# Mutations in a nanobody designed against UPF0342 protein HMPREF9707_00361

The target is UPF0342 protein HMPREF9707_00361 from Falseniella ignava.

Target sequence: MSDTNIYDTANQLEREIRESSQYNALKEAFERIQANETSKKLFEEFSELNVKLQSQQVSGQEMEEADLEKIQALTEQVGLDELISDLILKEQQMSYLINDLNRVITQPLSDLYHK

Starting nanobody (VHH) binder, numbered sequentially along the chain: QVQLQESGGGLVQAGGSLRLSCAASERLSNIYAVGWFRQGPGKEREFAAAISILWGSTYYADSVKGRFTISRDNDKNTVYLQMNSLKPDDTAVYYCAAASQGYFFSQLIRLKYDYWGQGTQVTVSS

Modelled complex:
């Protein structure tokens, strides 16, 4: 048995995540979007407009009507894009893995406070 | 969980410059967006600038566009706000905020600035 410190174990976990089928499926889905100019542009426009609008909402700033129409249209287009829909599916699988790992990591705290 | 600490505020004459820093307790790669907000005396908090960490895109309120520049240094886990050509109306407490829910594209529709710093005072004199 080798001595193990908690950070060496965490680094090993990071390496195993990079090798997981969930991570690699997500990586491939993202790369397919980056290689498709239509999907990439849609992905970027949706992302950028969401950051703008959420920043305005936090401040109570009035949103432009053109932007509200655009985010509605982009949301519909995102829902119909096959590459982005595949990414979202792969994100769900990656999320399940992360949640499972978090449950294992936090079990000692749960044991302490929630017996 | 993201902890944010602003620094770089102070007193400056109109026309001057300041650079604000926002140091994050975790790597910026785990943060989807960082924004700067400000609240002047007797005023509502307003948006100043934001940066999307994933894409590097920047966004500015009309009142600061051309004068303020938001940037990041991933090695230092820090976002900067360079403020040039400062005016008395820029006097405010400046807050940085992070939207840290965004490992995933699918989370963008619920993007929220959930983590806020304590604020740093900027005072611009005539």
């Amino acid at each position: 048995m080798s001595d193990t410190n908690i950070y060496d174990t965490a680094n090993q976990l990071e390496r195993e995540i990079r090798e997981s089928s969930q991570y690699n499926a997500l990586k491939e889905a993202f790369e397919r979007i980056q290689a498709n100019e239509t999907s990439k542009k849609l992905f970027e426009e949706f992302s950028e407009l969401n950051v703008k609008l959420q920043s305005q909402q936090v401040s109570g700033q009035e949103m432009e009507e053109a932007d509200l129409e655009k985010i509605q249209a982009l949301t519909e287009q995102v829902g119909l894009d096959e590459l982005i829909s595949d990414l979202i599916l792969k994100e769900q699988q990656m999320s399940y893995l992360i949640n499972d790992l978090n449950r294992v990591i936090t079990q000692p705290l749960s044991d302490l406070y929630h017996k | 969980q993201v902890q944010l600490q602003e620094s770089g505020g102070g007193l400056v004459q109109a026309g001057g410059s300041l650079r604000l820093s926002c140091a994050a307790s975790e790597r910026l790669s785990n943060i989807y967006a960082v924004g700067w907000f400000r609240q002047g005396p007797g005023k509502e908090r307003e948006f100043a600038a934001a940066i999307s960490i994933l894409w590097g895109s920047t966004y500015y309120a009309d009142s600061v566009k051309g004068r303020f520049t938001i940037s990041r240094d991933n090695d230092k886990n820090t976002v900067y706000l360079q403020m040039n050509s400062l005016k008395p109306d820029d006097t405010a407490v400046y807050y940085c905020a992070a939207a840290s829910q965004g490992y995933f594209f699918s989370q963008l529709i619920r993007l929220k600035y959930d983590y806020w710093g304590q604020g740093t005072q900027v005072t611009v004199s005539s």

All structures and binding effects described here are predicted by computation, and none is measured.

## Round 1: L54G and S57K

Carrying L54G and S57K, the binder is predicted to attach to the target less firmly. Both positions lie in CDR2. In the parent sequence, here the starting design, binder L54 has no lasting contact with the target, whereas S57 hydrogen-bonds to target E48 and rests against it. The variant cannot be placed reliably on the target. Glycine may loosen the loop and lysine may disturb the hydrogen bond, but their effects are not separable here. Neither mutation is kept.

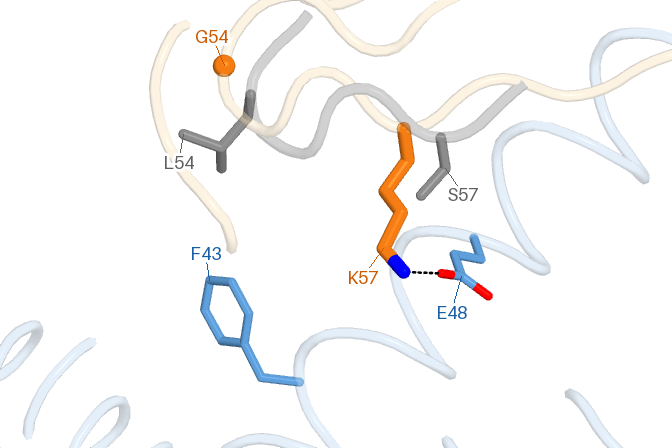
Binder mutations S57K and L54G are shown with target F43 and E48, with old side chains in gray, new ones in orange and target residues in blue. These views use one predicted model apiece and draw its polar contacts as dashes; the text follows the consensus of the predictions, so the two can differ.

## Round 2: F104K

The F104K variant is predicted to be a looser binder than the parent sequence. Binder F104, in CDR3, lies against target E91, M94 and S95, and with lysine the model reaches no dependable arrangement of the complex. Although lysine could in principle pair with E91, this helical surface appears better served by a broad, nonpolar ring that can cover the methionine. F104 stays.

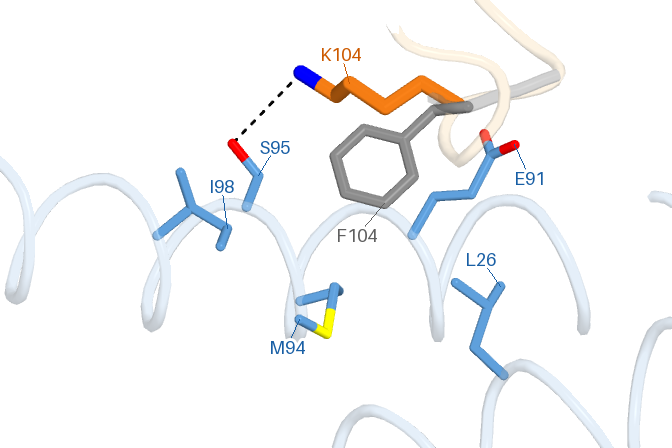
Binder mutation F104K is shown with target L26, E91, M94, S95 and I98.

## Round 3: L54R

In the modelled complex, L54R is an affinity-enhancing change. Neither leucine nor arginine at this CDR2 position touches the target consistently, so the contacts do not explain the gain. A long-range attraction to the acidic target is conceivable but remains conjecture. L54R enters the parent sequence.

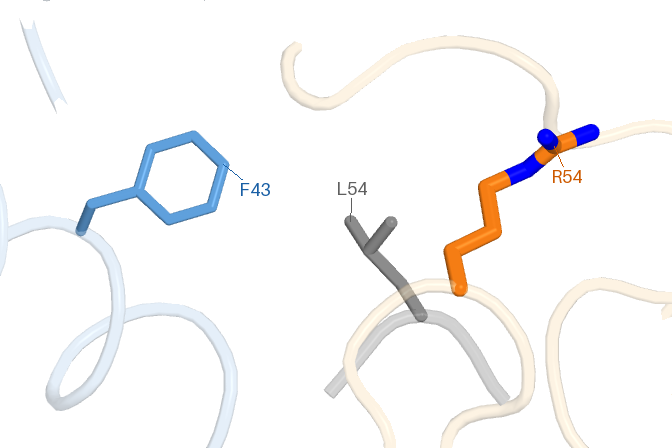
Binder mutation L54R is shown with target F43.

## Round 4: Y103L and L111P

With Y103L and L111P, the binder is expected to hold the target far less firmly. Within CDR3, Y103 has no persistent target contact, while L111 sits against target V51 and Q54 and forms a backbone hydrogen bond with Q54. The position of the double mutant is uncertain. Proline is the more obvious suspect because it replaces a contacting residue, but this round cannot apportion the loss. Both mutations are dropped.

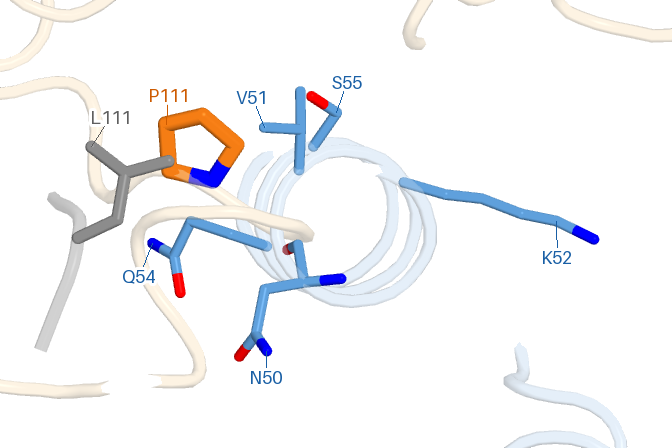
Binder mutation L111P is shown with target N50, V51, K52, Q54 and S55, with the variant superposed on the earlier design's pose.

## Round 5: L111P

Evaluated alone, L111P yields a far looser predicted binder than the parent sequence. The contacts of L111 with target V51 and Q54 give way to a poorly defined complex, so this mutation suffices for a large loss. Proline has less nonpolar reach than leucine, lacks an amide hydrogen and restricts the backbone, any of which could unseat this part of CDR3. L111 is retained.

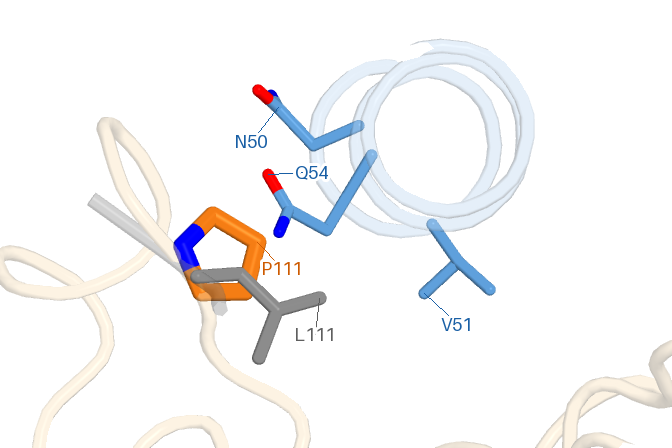
Binder mutation L111P is shown with target N50, V51 and Q54.

## Round 6: L108S

For the computed complex, L108S is a strongly affinity-reducing change. Binder L108, also in CDR3, nestles against F46, S47 and N50 on a target helix, and the serine variant has no well-supported binding mode. A small polar side chain probably cannot replace the hydrophobic cover that leucine gives F46. The mutation is discarded.

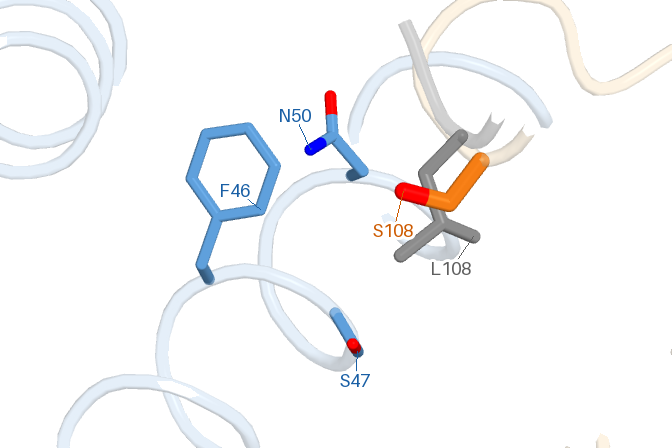
Binder mutation L108S is shown with target F46, S47 and N50.

## Round 7: W55Y and I109F

Carrying W55Y and I109F, the binder is predicted to attach far more firmly. In CDR2, W55 of the parent sequence contacts only target F43, whereas Y55 lies against F43, E44, S47 and E48. In CDR3, I109 merely grazes target F46 and N50, whereas F109 settles against F46 and I88.

The smaller, hydroxyl-bearing tyrosine may fit the partly polar stretch of helix better, and phenylalanine may fill hydrophobic space that isoleucine leaves open. Neither is tested alone, so the credit belongs to the pair. Both are carried forward alongside L54R.

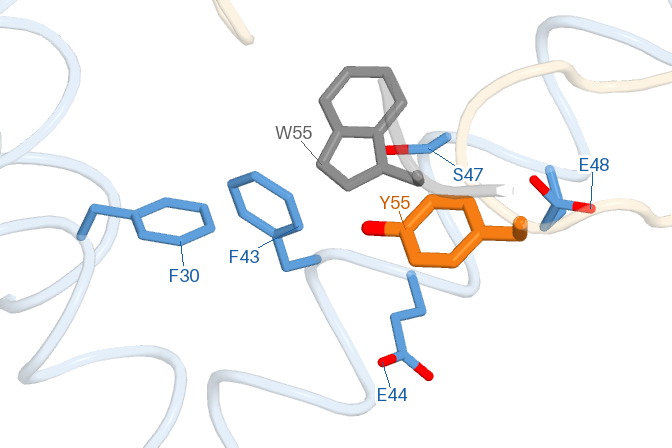
Binder mutation W55Y is shown with target F30, F43, E44, S47 and E48.

## Round 8: Y55W and S106T

Combining Y55W with S106T gives a far looser predicted binder than the parent sequence. The restored tryptophan touches target F43 and S47 but gives up E44 and E48. In CDR3, T106 preserves the contact of S106 with target I88 and its hydrogen bonding to E91. Elsewhere, binder F37 gains a contact with target S59, while binder A33 and Y113 lose theirs with target V51 and Q54, respectively.

The result is consistent with a preference for tyrosine at position 55, although the extra methyl group of threonine could also impose strain. Neither mutation is adopted.

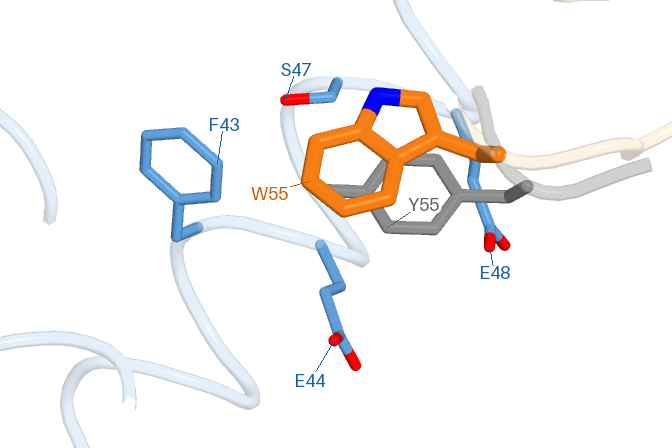
Binder mutation Y55W is shown with target F43, E44, S47 and E48.

## Round 9: L111P

In the current background, L111P is predicted to be a strongly affinity-reducing change. Binder L111 now rests against target N50, V51 and Q54, and proline again leaves the placement unresolved. Because this parent sequence does not show the earlier backbone hydrogen bond to Q54, lost side-chain packing or a distorted loop is the likelier common cause. Leucine stays.

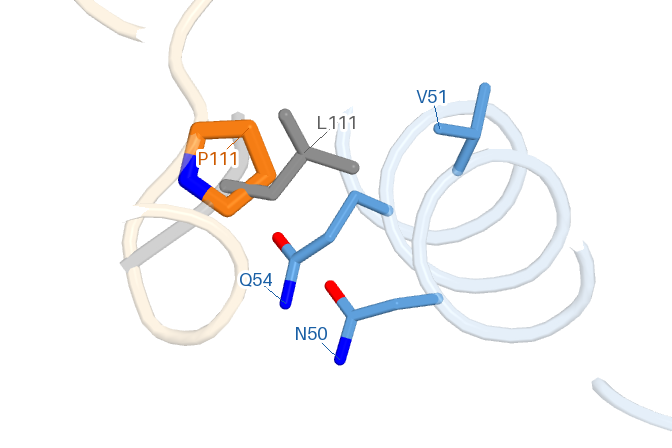
Binder mutation L111P is shown with target N50, V51 and Q54.

## Round 10: S52L

With S52L, the binder is expected to grip the target much less firmly. Binder S52, in CDR2, hydrogen-bonds to target E48, whereas leucine makes no stable contact and the binder shifts. Binder S57 loses its hydrogen bond to E48, Y59 loses its bond to the E48 backbone, and A33 leaves target V51.

New contacts, from binder E46 and F47 to target Q61 and from binder Y59 to target S47, evidently do not compensate. A bulky side chain with no hydroxyl seems to disrupt the whole polar network around E48. S52 is kept.

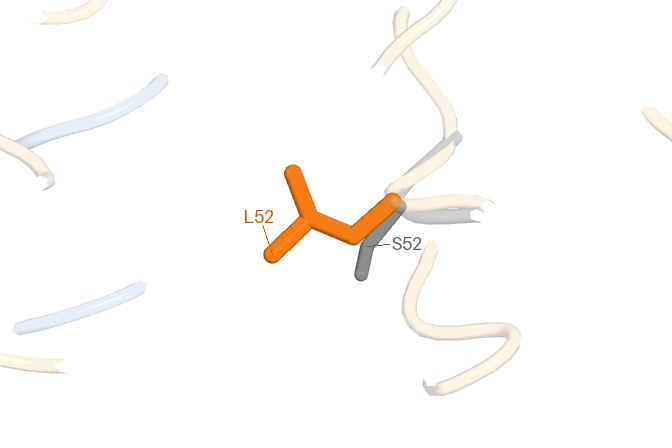
Binder mutation S52L is shown with the old binder superposed on the new pose, and no target residue is near enough to be drawn.

## Round 11: S57K

The S57K variant is predicted to be a tighter binder than the parent sequence. Binder S57 hydrogen-bonds to target E48, whereas the longer lysine lies along E48 and forms a salt bridge with target E44. These glutamates are one helical turn apart, and a flexible, positively charged side chain plausibly suits the acidic patch they create.

The loss in round 1 may therefore reflect the accompanying L54G or the different background. S57K joins the parent sequence.

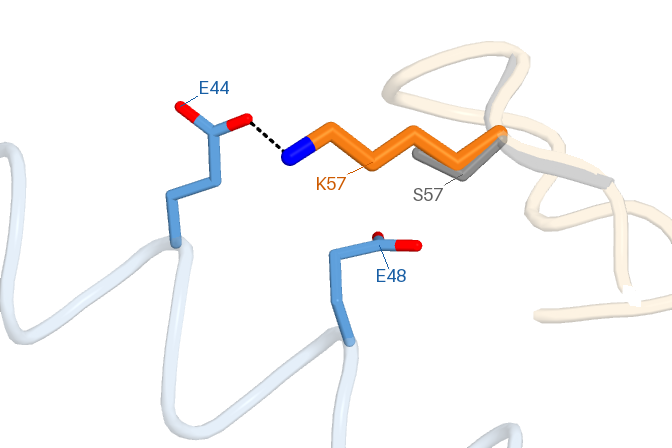
Binder mutation S57K is shown with target E44 and E48.

## Round 12: S106N

For the modelled complex, S106N is a strongly affinity-reducing change. Binder S106 touches target I88 and hydrogen-bonds to target E91, including through the backbone. With asparagine, no trustworthy complex emerges. Its amide can form hydrogen bonds but may be too large or wrongly oriented here. A snug site would also fit the result with threonine in round 8, although that mutation was not isolated. Serine remains.

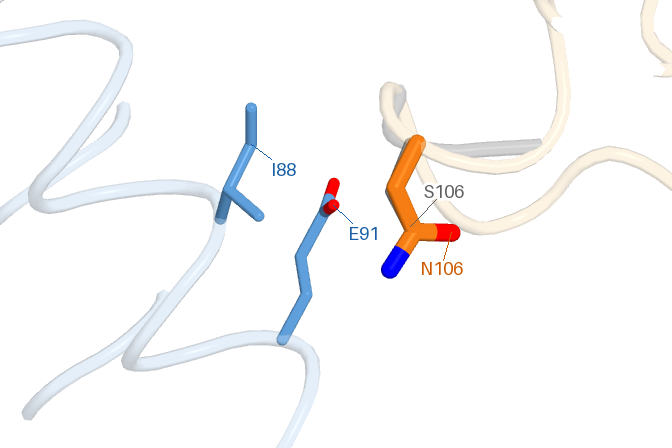
Binder mutation S106N is shown with target I88 and E91.

## Round 13: Y103L and L111P

Carrying Y103L and L111P, the current binder is predicted to attach far less firmly. As before, binder Y103 has no regular target contact, and L111 meets target N50, V51 and Q54. The variant cannot be positioned with any certainty. Rounds 5 and 9 suggest that proline alone could account for this, even with the improvements made elsewhere. Both mutations are set aside.

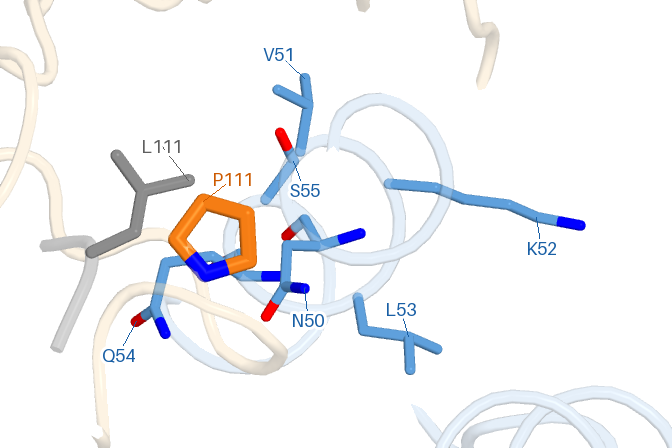
Binder mutation L111P is shown with target N50, V51, K52, L53, Q54 and S55, with the variant superposed on the earlier design's pose.

## Round 14: S52K

S52K produces a far looser predicted binder than the parent sequence. The serine that hydrogen-bonds to target E48 is removed, and the binding mode becomes indeterminate despite the complementary charge of lysine. Since leucine is also disfavored, binder position 52 probably needs a small side chain with a well-placed hydroxyl. The parent sequence is unchanged.

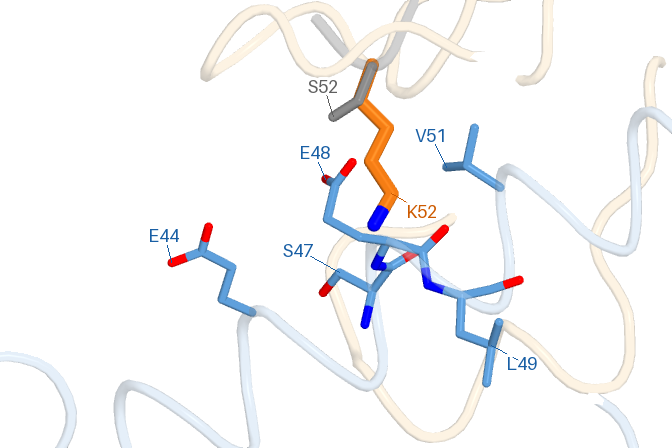
Binder mutation S52K is shown with target E44, S47, E48, L49 and V51, with the variant superposed on the earlier design's pose.

## Round 15: Y103L

On its own, Y103L is predicted to be an affinity-reducing change. Neither side chain at this CDR3 position maintains contact with the target, so the interface offers no direct explanation. Tyrosine may help shape the loop that presents binder F104 and F105. Y103 is retained.

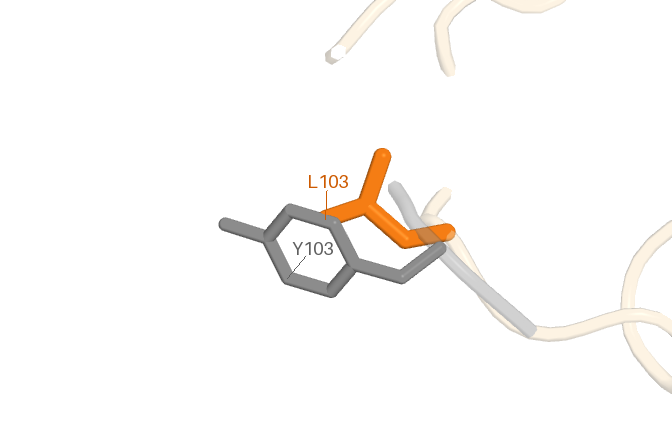
Binder mutation Y103L is shown, with no target residue near enough to be drawn.

## Final design and target preferences

The best design carries L54R, W55Y, S57K and I109F. It has a confidently modelled interface and is predicted to bind far more tightly than the starting design.

Final sequence: QVQLQESGGGLVQAGGSLRLSCAASERLSNIYAVGWFRQGPGKEREFAAAISIRYGKTYYADSVKGRFTISRDNDKNTVYLQMNSLKPDDTAVYYCAAASQGYFFSQLFRLKYDYWGQGTQVTVSS

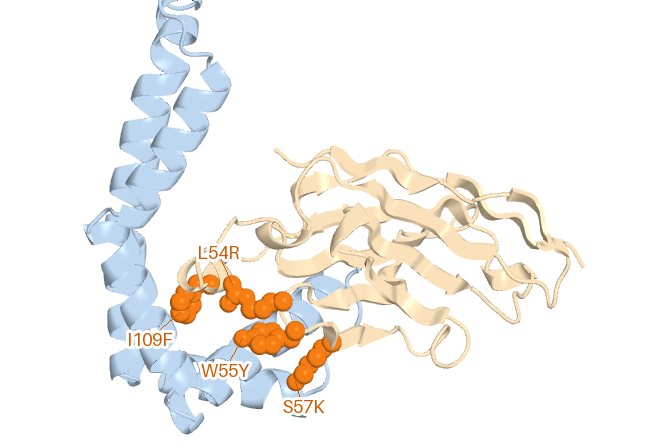
The whole final complex is shown with the target in pale blue, the binder in pale orange and side chains that differ from the start as orange spheres.

The predictions favor large nonpolar CDR3 side chains against the target's helices. Binder F104 covers target M94, L108 and F109 meet target F46, and L111 rests on target V51. Binder F105 contacts target F43, F46, V78, I84, L87 and I88, while binder F37, F47, Y113 and W116 collectively cover target S55 and V58, although none of these binder positions is varied.

At the target's glutamates, the predictions favor polar groups of the right length. Short serines at binder positions 52 and 106 hydrogen-bond to target E48 and E91, respectively, and a long lysine at position 57 reaches target E44. Binder Y55, favored in combination with F109, lies against target E44 and E48, and binder Y59 adds hydrogen bonding to E48. Binder R54 and Y103 are preferred to leucine despite lacking sustained contacts.

The predictions argue against proline at binder position 111, lysine at 104, serine at 108, and bulkier replacements for S52 or S106. Positive charge beside a target glutamate appears useful only where it fits without displacing essential packing or hydrogen bonds.